# Fitting a nanobody to a bacterial toxin

The site on this toxin from Pseudomonadota is a helical surface beside a short strand, where oily side chains lie among charged ones. A binder must cover the former without stranding the latter away from water. Every structure and binding outcome here comes from computation rather than experiment.

Target: MPNFTFTPEALNDLTEIVKYTVAEWGKPQARTYVDGLKLVSNRLADQPSIGKNRPELARELYSFPYASHILFYTETLKGIIIVRVLHKNMDISQQF

Starting nanobody: EVQLVESGGGLVQAGGSLRLSCVASGITLSDYGTAWYRQPPGNERDWVATIPRDRTQYADSVKGRFTVSRDNAKNTLYLQMNSLEPEDTATYYCWDVFRIIWGQGTLVTVSS

Modelled complex:
């Protein structure tokens, strides 16, 4: 069964996003964000190739936009590992 | 309903040890989305350890002193804290990012 996991770095990225979202817009907005991220992550686990290959950032790295962020992930035998969740306005080259 | 309940905090002298528990209900323990955080007095919550299914990682300040483990039969996560220092004084929380739920917290006070 296709599946997704997070690296510890990605989980911390997501945790900070959720904390910020709760503080700025409340828990219902944060819930909407994490539900959507979970759906996208499952879709990427089912079909990892729909993301953009990013060999200039790291070997075998893919990216996929979600909301104001970008999911960065690698493919596994059973799905994907999400390695970072970064704001689209960040200097992404320094994060890899 | 999803609940996370921490316990095991208390007062301990520097150099001592404590084991914290986080009992989860309403979910099967996940190898992703769960972490330990702590909130020192007057400060924001800081990350302590992440419990991904294949590798646990620790904040540099606790590495080598804290260990995370789990007991699937009890649906419980543990944080073993050794060689405690006064800067480890904080309320310790279990966190699940997908449920957006913190436990109630358990206070650890390390006296010098």
């Amino acid at each position: 069964m296709p599946n997704f996991t997070f690296t510890p770095e990605a989980l911390n990225d997501l945790t900070e996003i959720v904390k910020y979202t709760v503080a700025e817009w409340g828990k219902p907005q944060a819930r909407t964000y994490v539900d959507g991220l979970k759906l996208v992550s499952n879709r990427l686990a089912d079909q990892p190739s729909i993301g953009k290959n990013r060999p200039e950032l790291a070997r075998e790295l893919y990216s996929f936009p979600y909301a104001s962020h970008i999911l960065f992930y690698t493919e596994t035998l059973k799905g994907i590992i999400i390695v970072r969740v970064l704001h689209k306005n960040m200097d992404i080259s320094q994060q890899f | 309903e999803v609940q996370l309940v921490e316990s095991g905090g208390g007062l301990v002298q520097a150099g001592g040890s404590l084991r914290l528990s986080c009992v989860a209900s309403g979910i099967t323990l996940s190898d992703y989305g769960t972490a330990w955080y702590r909130q020192p007095p007057g400060n924001e919550r800081d990350w302590v350890a992440t419990i991904p299914r294949d590798r646990t990682q620790y904040a540099d300040s606790v590495k080598g002193r804290f260990t995370v483990s789990r007991d699937n039969a009890k649906n419980t996560l543990y944080l073993q804290m050794n060689s405690l220092e006064p800067e480890d004084t904080a309320t310790y929380y279990c966190w699940d990012v997908f449920r957006i739920i913190w436990g109630q917290g358990t206070l650890v006070t390390v006296s010098s």

Numbering runs sequentially along each chain, not by an antibody scheme. Mutations are always in the binder, and each variant is compared with the parent sequence, the best design so far.

## Variant 1

Problem: Are L to I at position 29, P to M at 52, R to E at 55 and R to E at 99 predicted to compromise binding?

Solution: No, they are a predicted improvement, and all four enter the parent sequence. In CDR3, R99 sits near the like-charged target K38, whereas E99 forms a salt bridge and a backbone hydrogen bond with target R31. In CDR2, M52 gains contact with target T5 and F6. Positions 29 and 55 make no lasting contact. Better charge pairing and added packing are both plausible causes, but neither is isolated.

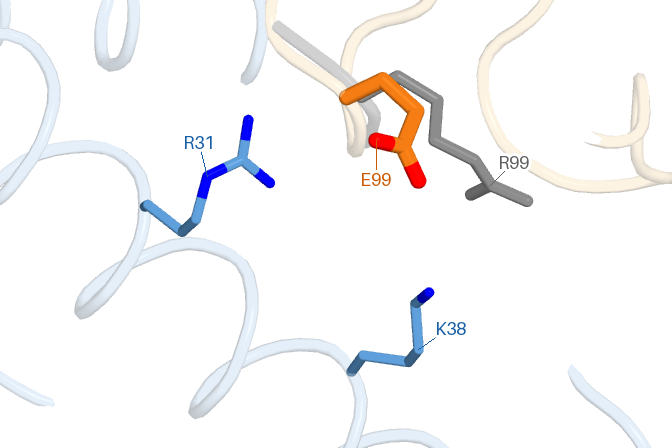
R to E at position 99 beside target R31 and K38, with the old side chain gray, the new one orange and target residues blue. Only one of the repeated predictions is pictured each time, with dashes for its possible hydrogen bonds; the text counts only contacts that most of the models share.

## Variant 2

Problem: What happens to binding with F to V at position 98 and E to L at 99?

Solution: Predicted binding deteriorates sharply, and the variant is discarded. It cannot be placed reliably on the target. The parent's F98 lies against target F4, F6, V34, L37 and K38. Valine probably underfills that largely hydrophobic patch, while leucine cannot reproduce E99's salt bridge.

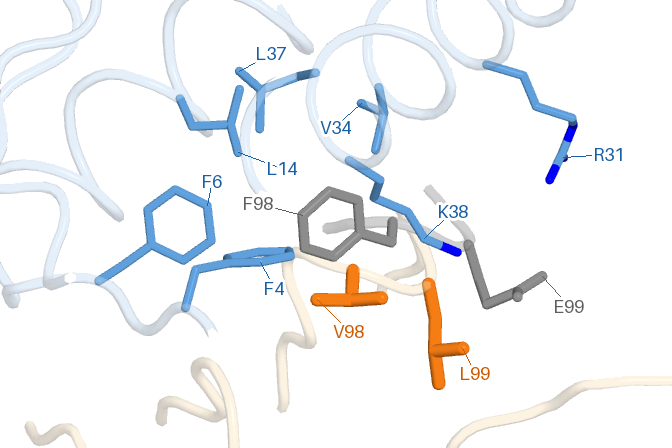
F to V at position 98 and E to L at 99, with target F4, F6, R31 and K38.

## Variant 3

Problem: Would a variant with Y to N at position 32, G to K at 33, R to L at 53 and I to V at 100 improve on the parent sequence?

Solution: No, it is a large predicted setback and is dropped. Without a trustworthy pose, only the old contacts offer clues. Binder R53 hydrogen-bonds to target N3, which a leucine side chain cannot do, and I100 nestles among target V18, K27, A30, R31 and V34. Lysine also adds bulk where G33 grazes target L11.

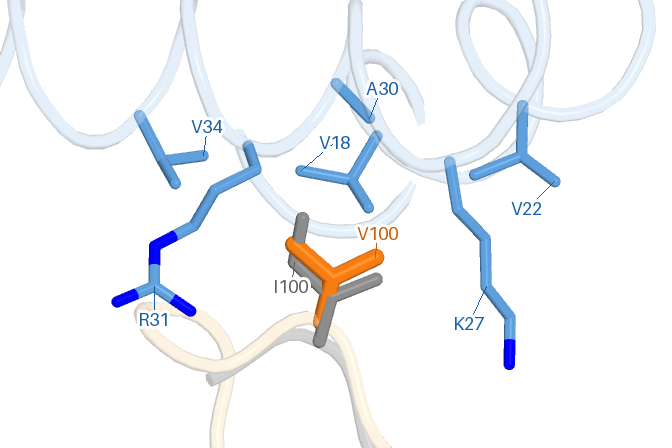
I to V at position 100, with target V18, K27, A30, R31 and V34.

## Variant 4

Problem: Rate Y to N at position 32, T to G at 50, R to H at 53 and I to Y at 100: helps, hurts or neutral?

Solution: The set hurts predicted binding badly and is rejected. No dependable pose emerges. Glycine removes the side chain with which T50 meets target L11, and tyrosine may be too bulky for I100's place between the helices, but the blame cannot be assigned.

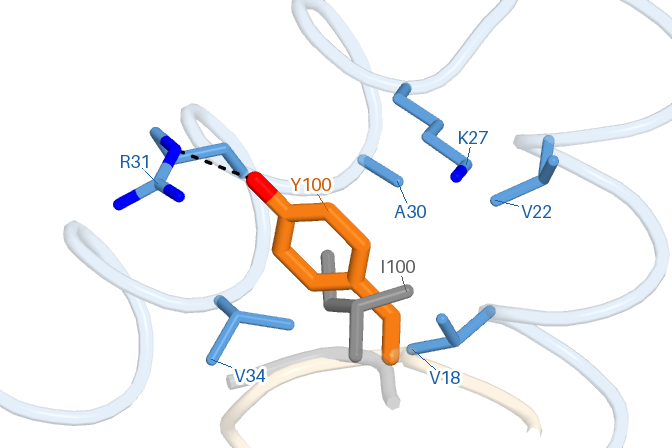
I to Y at position 100, with target V18, V22, A30 and V34.

## Variant 5

Problem: Is Y to F at position 32 likely to strengthen binding?

Solution: No, it is predicted to be roughly neutral, so the parent sequence stays. This CDR1 ring still rests against target F4 and now also reaches K38. The tyrosine hydroxyl appears to contribute little.

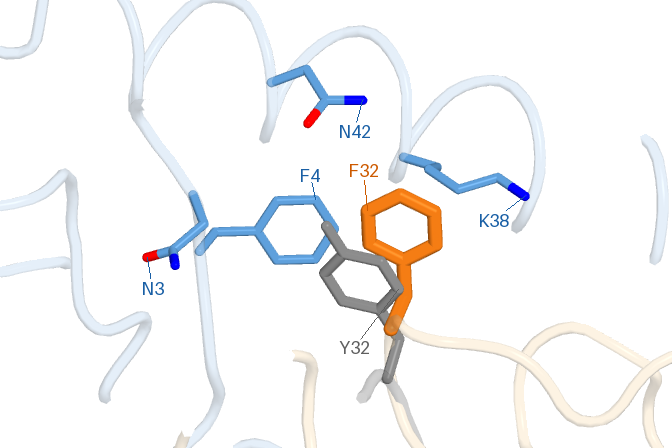
Y to F at position 32, with target F4 and K38.

## Variant 6

Problem: With Y to T at position 32, T to S at 50, R to D at 53 and I to Y at 100, does the binder hold on as well as before?

Solution: No, its predicted hold is far poorer, and the variant is set aside. Its placement is unresolved. The same four positions change as in variant 4, so the shared Y100 is a suspect, alongside a trimmed position 50 and the charge reversal beside target N3 and T5.

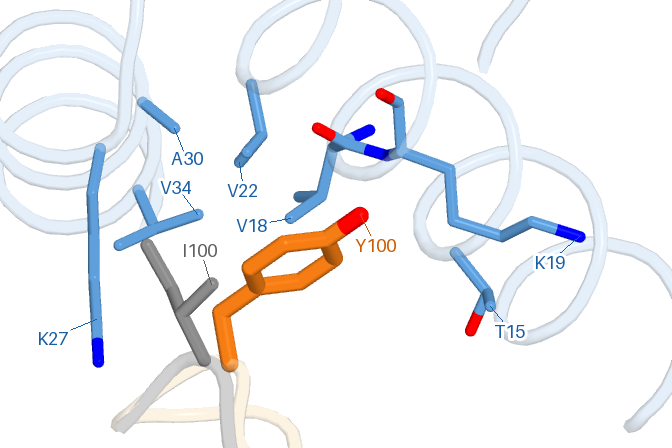
I to Y at position 100, with the variant laid onto the earlier design's pose near target V18, V22, A30 and V34.

## Variant 7

Problem: Are Y to S at position 32 and T to L at 34 predicted to compromise binding?

Solution: No, they are a large predicted improvement, and both join the parent sequence. Neither new residue touches the target consistently, and Y32's contact with target F4 disappears. Elsewhere, binder W47 moves from target P8 to N12, while T50 gains contact with P8 and a hydrogen bond to N12. Binder R53 and V97 lose target N3 and L11, respectively. The pair may help indirectly by changing how the binder sits; evidently a ring at 32 is dispensable here.

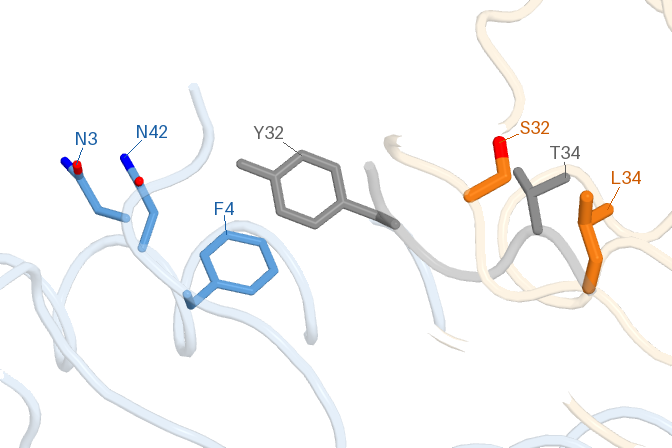
Y to S at position 32 and T to L at 34, with target N3, F4 and N42.

## Variant 8

Problem: What happens to binding with G to R at position 33?

Solution: Predicted binding deteriorates, so G33 stays. Arginine hydrogen-bonds to the backbone of target F4 and presses against L11, which glycine only skims. However, binder T50 loses its hydrogen bond to target N12, R53 loses T5, and F98 trades L11 for V34. The long side chain probably disturbs more than it adds.

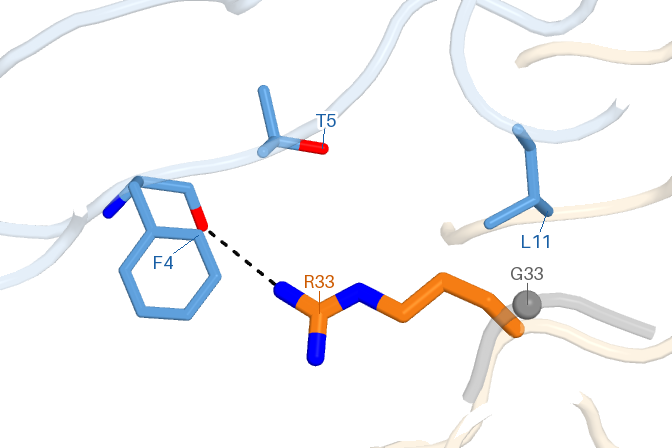
G to R at position 33, with target F4, T5 and L11.

## Variant 9

Problem: Would a variant with D to T at position 31, T to S at 50, E to R at 55 and I to V at 100 improve on the parent sequence?

Solution: No, it is a large predicted setback and is dropped. The binder shifts: R55 meets target T5 and I81 where E55 meets P8, and T31 brushes target K38. S50 lacks threonine's hydrogen bond to target N12, and V100 loses K27. Shortening two well-seated side chains may loosen the fit, though the shift blurs individual effects.

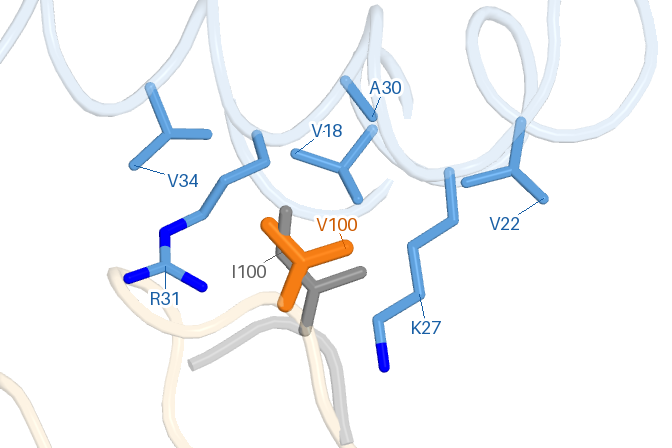
I to V at position 100, with target V18, K27, A30, R31 and V34.

## Variant 10

Problem: Rate Q to K at position 57: helps, hurts or neutral?

Solution: It helps predicted binding, and K57 enters the parent sequence. This CDR2 position keeps its contact with target P8 and exchanges a hydrogen bond to N12 for a salt bridge with E9. Binder V97 also gains target V18. Lysine's flexible chain and positive tip seem well matched to a proline beside an acid.

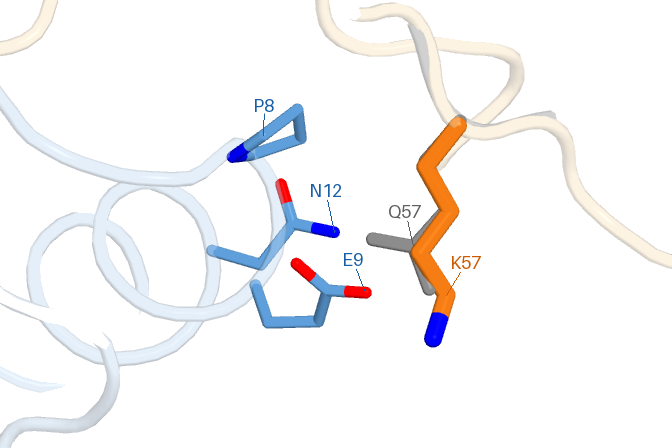
Q to K at position 57, with target P8, E9 and N12.

## Variant 11

Problem: Is T to S at position 50 likely to strengthen binding?

Solution: No, it is predicted to weaken it, so T50 stays. Threonine touches target P8 and L11 and hydrogen-bonds to N12, whereas serine only grazes P8. Both carry a hydroxyl, so threonine's methyl group probably supplies packing and helps aim the hydrogen bond.

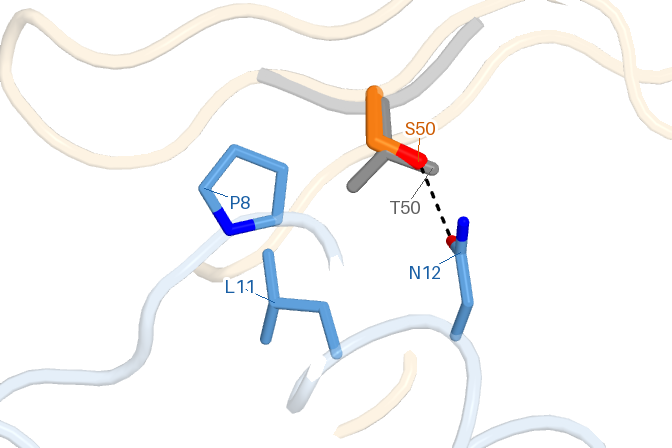
T to S at position 50, with target P8, L11 and N12.

## Variant 12

Problem: With M to Y at position 52 and K to Q at 57, does the binder hold on as well as before?

Solution: No, its predicted hold is much weaker, and neither mutation is kept. Y52 adds target T5 and F6 to methionine's contact with L11, but Q57 gives up the salt bridge to target E9. That reversal of variant 10 probably explains part of the loss, and the ring's extra contacts do not compensate.

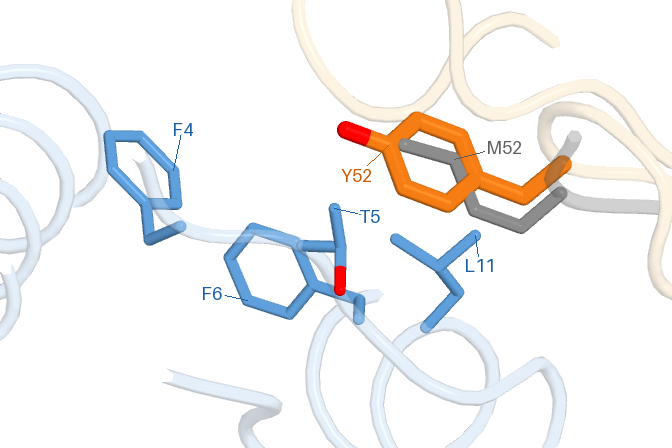
M to Y at position 52, with target T5, F6 and L11.

## Variant 13

Problem: Is V to Y at position 97 predicted to compromise binding?

Solution: Yes, severely, so V97 stays. The variant finds no convincing pose. In the parent, this CDR3 valine fits against target L14, T15 and V18 on one helix face, which probably leaves no room for a large ring with a polar tip.

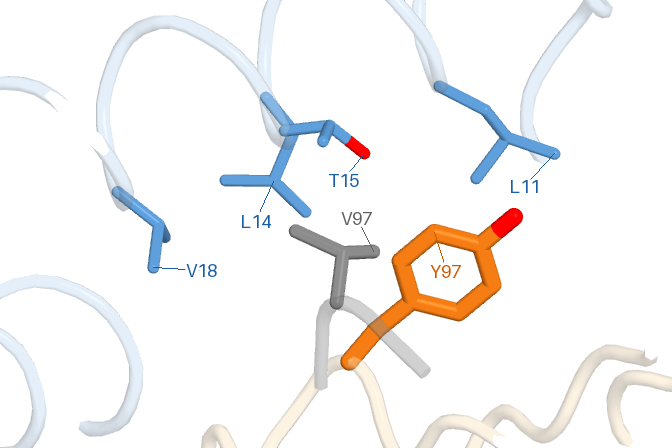
V to Y at position 97, with target L11, L14, T15 and V18.

## Variant 14

Problem: What happens to binding with E to F at position 55, T to W at 56, F to I at 98 and I to L at 100?

Solution: Predicted binding deteriorates greatly, and the variant is discarded. The new CDR2 rings reach only target P8, as their predecessors do. I98 loses target L11, L14 and the backbone hydrogen bond to R31, while L100 loses V34. Shape seems to matter here, since both CDR3 replacements remain hydrophobic.

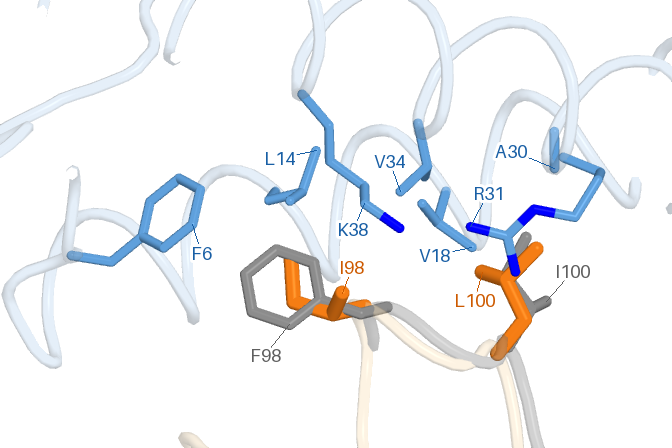
I to L at position 100 and F to I at 98, with target F6, L14, V18, R31 and V34.

## Variant 15

Problem: Would a variant with T to G at position 50 and F to L at 98 improve on the parent sequence?

Solution: No, it is a large predicted setback and is dropped. G50 loses target L11 and the hydrogen bond to N12. L98 keeps its backbone hydrogen bond to target R31 but, like isoleucine, misses L11 and L14. Both mutations probably leave gaps around L11.

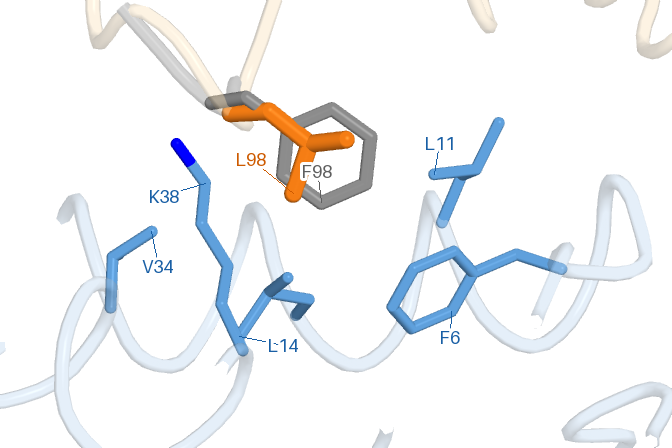
F to L at position 98, with target F6, L11, L14 and K38.

## Variant 16

Problem: Rate M to Q at position 52 and R to K at 53: helps, hurts or neutral?

Solution: The pair hurts predicted binding considerably and is rejected. Position 52 still touches target L11 and position 53 still touches T5, but binder K57 loses its salt bridge to E9. A polar amide may suit L11 poorly, though the contacts do not fully explain so large a loss.

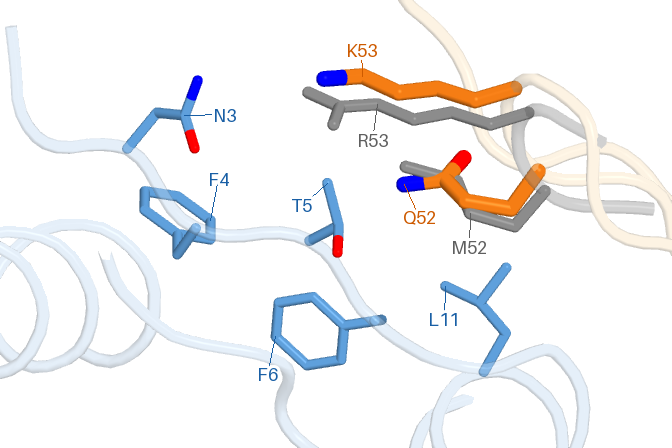
M to Q at position 52 and R to K at 53, with target T5 and L11.

## Variant 17

Problem: Are T to R at position 50, R to Y at 53, T to I at 56 and K to Y at 57 likely to strengthen binding?

Solution: No, they are predicted to weaken it greatly, and the parent sequence stands. R50 keeps a hydrogen bond to target N12 but loses P8, and Y57 cannot pair with E9. Y53 and I56 find no new partners, while binder W47, F98 and I100 each lose a contact. Crowding at 50 and the missing charge at 57 may both contribute.

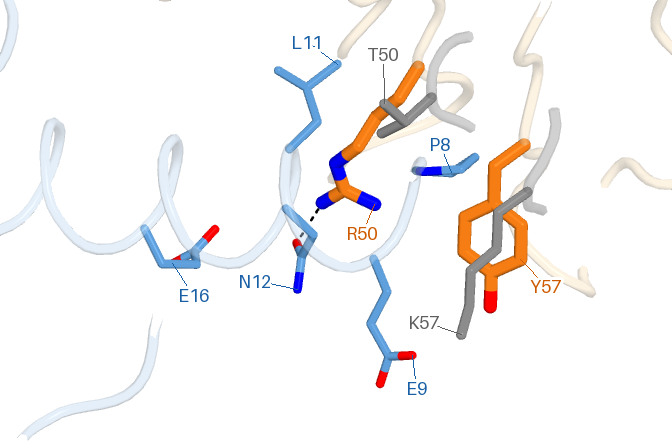
T to R at position 50 and K to Y at 57, with target P8, E9, L11 and N12.

## What this target wants

The best design is variant 10, which also carries the mutations of variants 1 and 7. It has a confidently modelled interface and is predicted to bind far better than the starting nanobody.

Final sequence: EVQLVESGGGLVQAGGSLRLSCVASGITISDSGLAWYRQPPGNERDWVATIMRDETKYADSVKGRFTVSRDNAKNTLYLQMNSLEPEDTATYYCWDVFEIIWGQGTLVTVSS

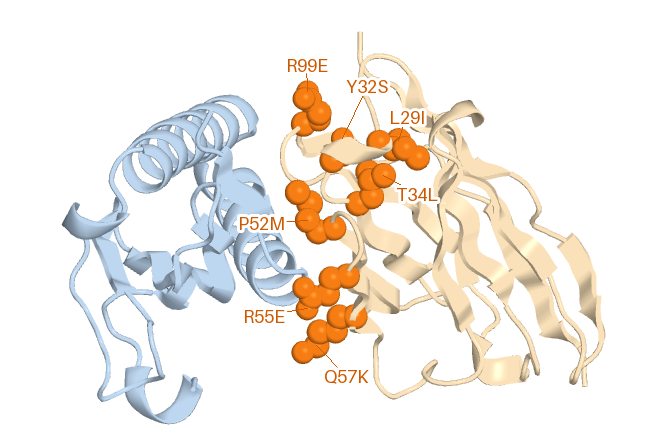
The whole final complex, with the target pale blue, the binder pale orange and side chains that differ from the start as orange spheres.

The predictions favor a closely fitted hydrophobic CDR3: compact V97 against target L14, T15 and V18, aromatic F98 spanning F6, L11, L14 and K38, and branched I100 between the helices. Binder Y37 and W95 meet target T15, though neither is varied. E99 keeps a backbone hydrogen bond to target R31, but its early salt bridge is absent from the final model.

In CDR2, they favor T50 for both packing and hydrogen bonding at target P8, L11 and N12, and a positive K57 opposite target E9. Binder M52 against target L11 and R53 against T5 also belong to this surface, though neither is tested alone. In CDR1, they favor G33 and the pairing of S32 with L34.

The predictions argue against bulk at 33 or 97, shrinking 50 and removing the charge at 57. Every variant that replaces F98 or I100 also fares far worse, although always with other mutations present.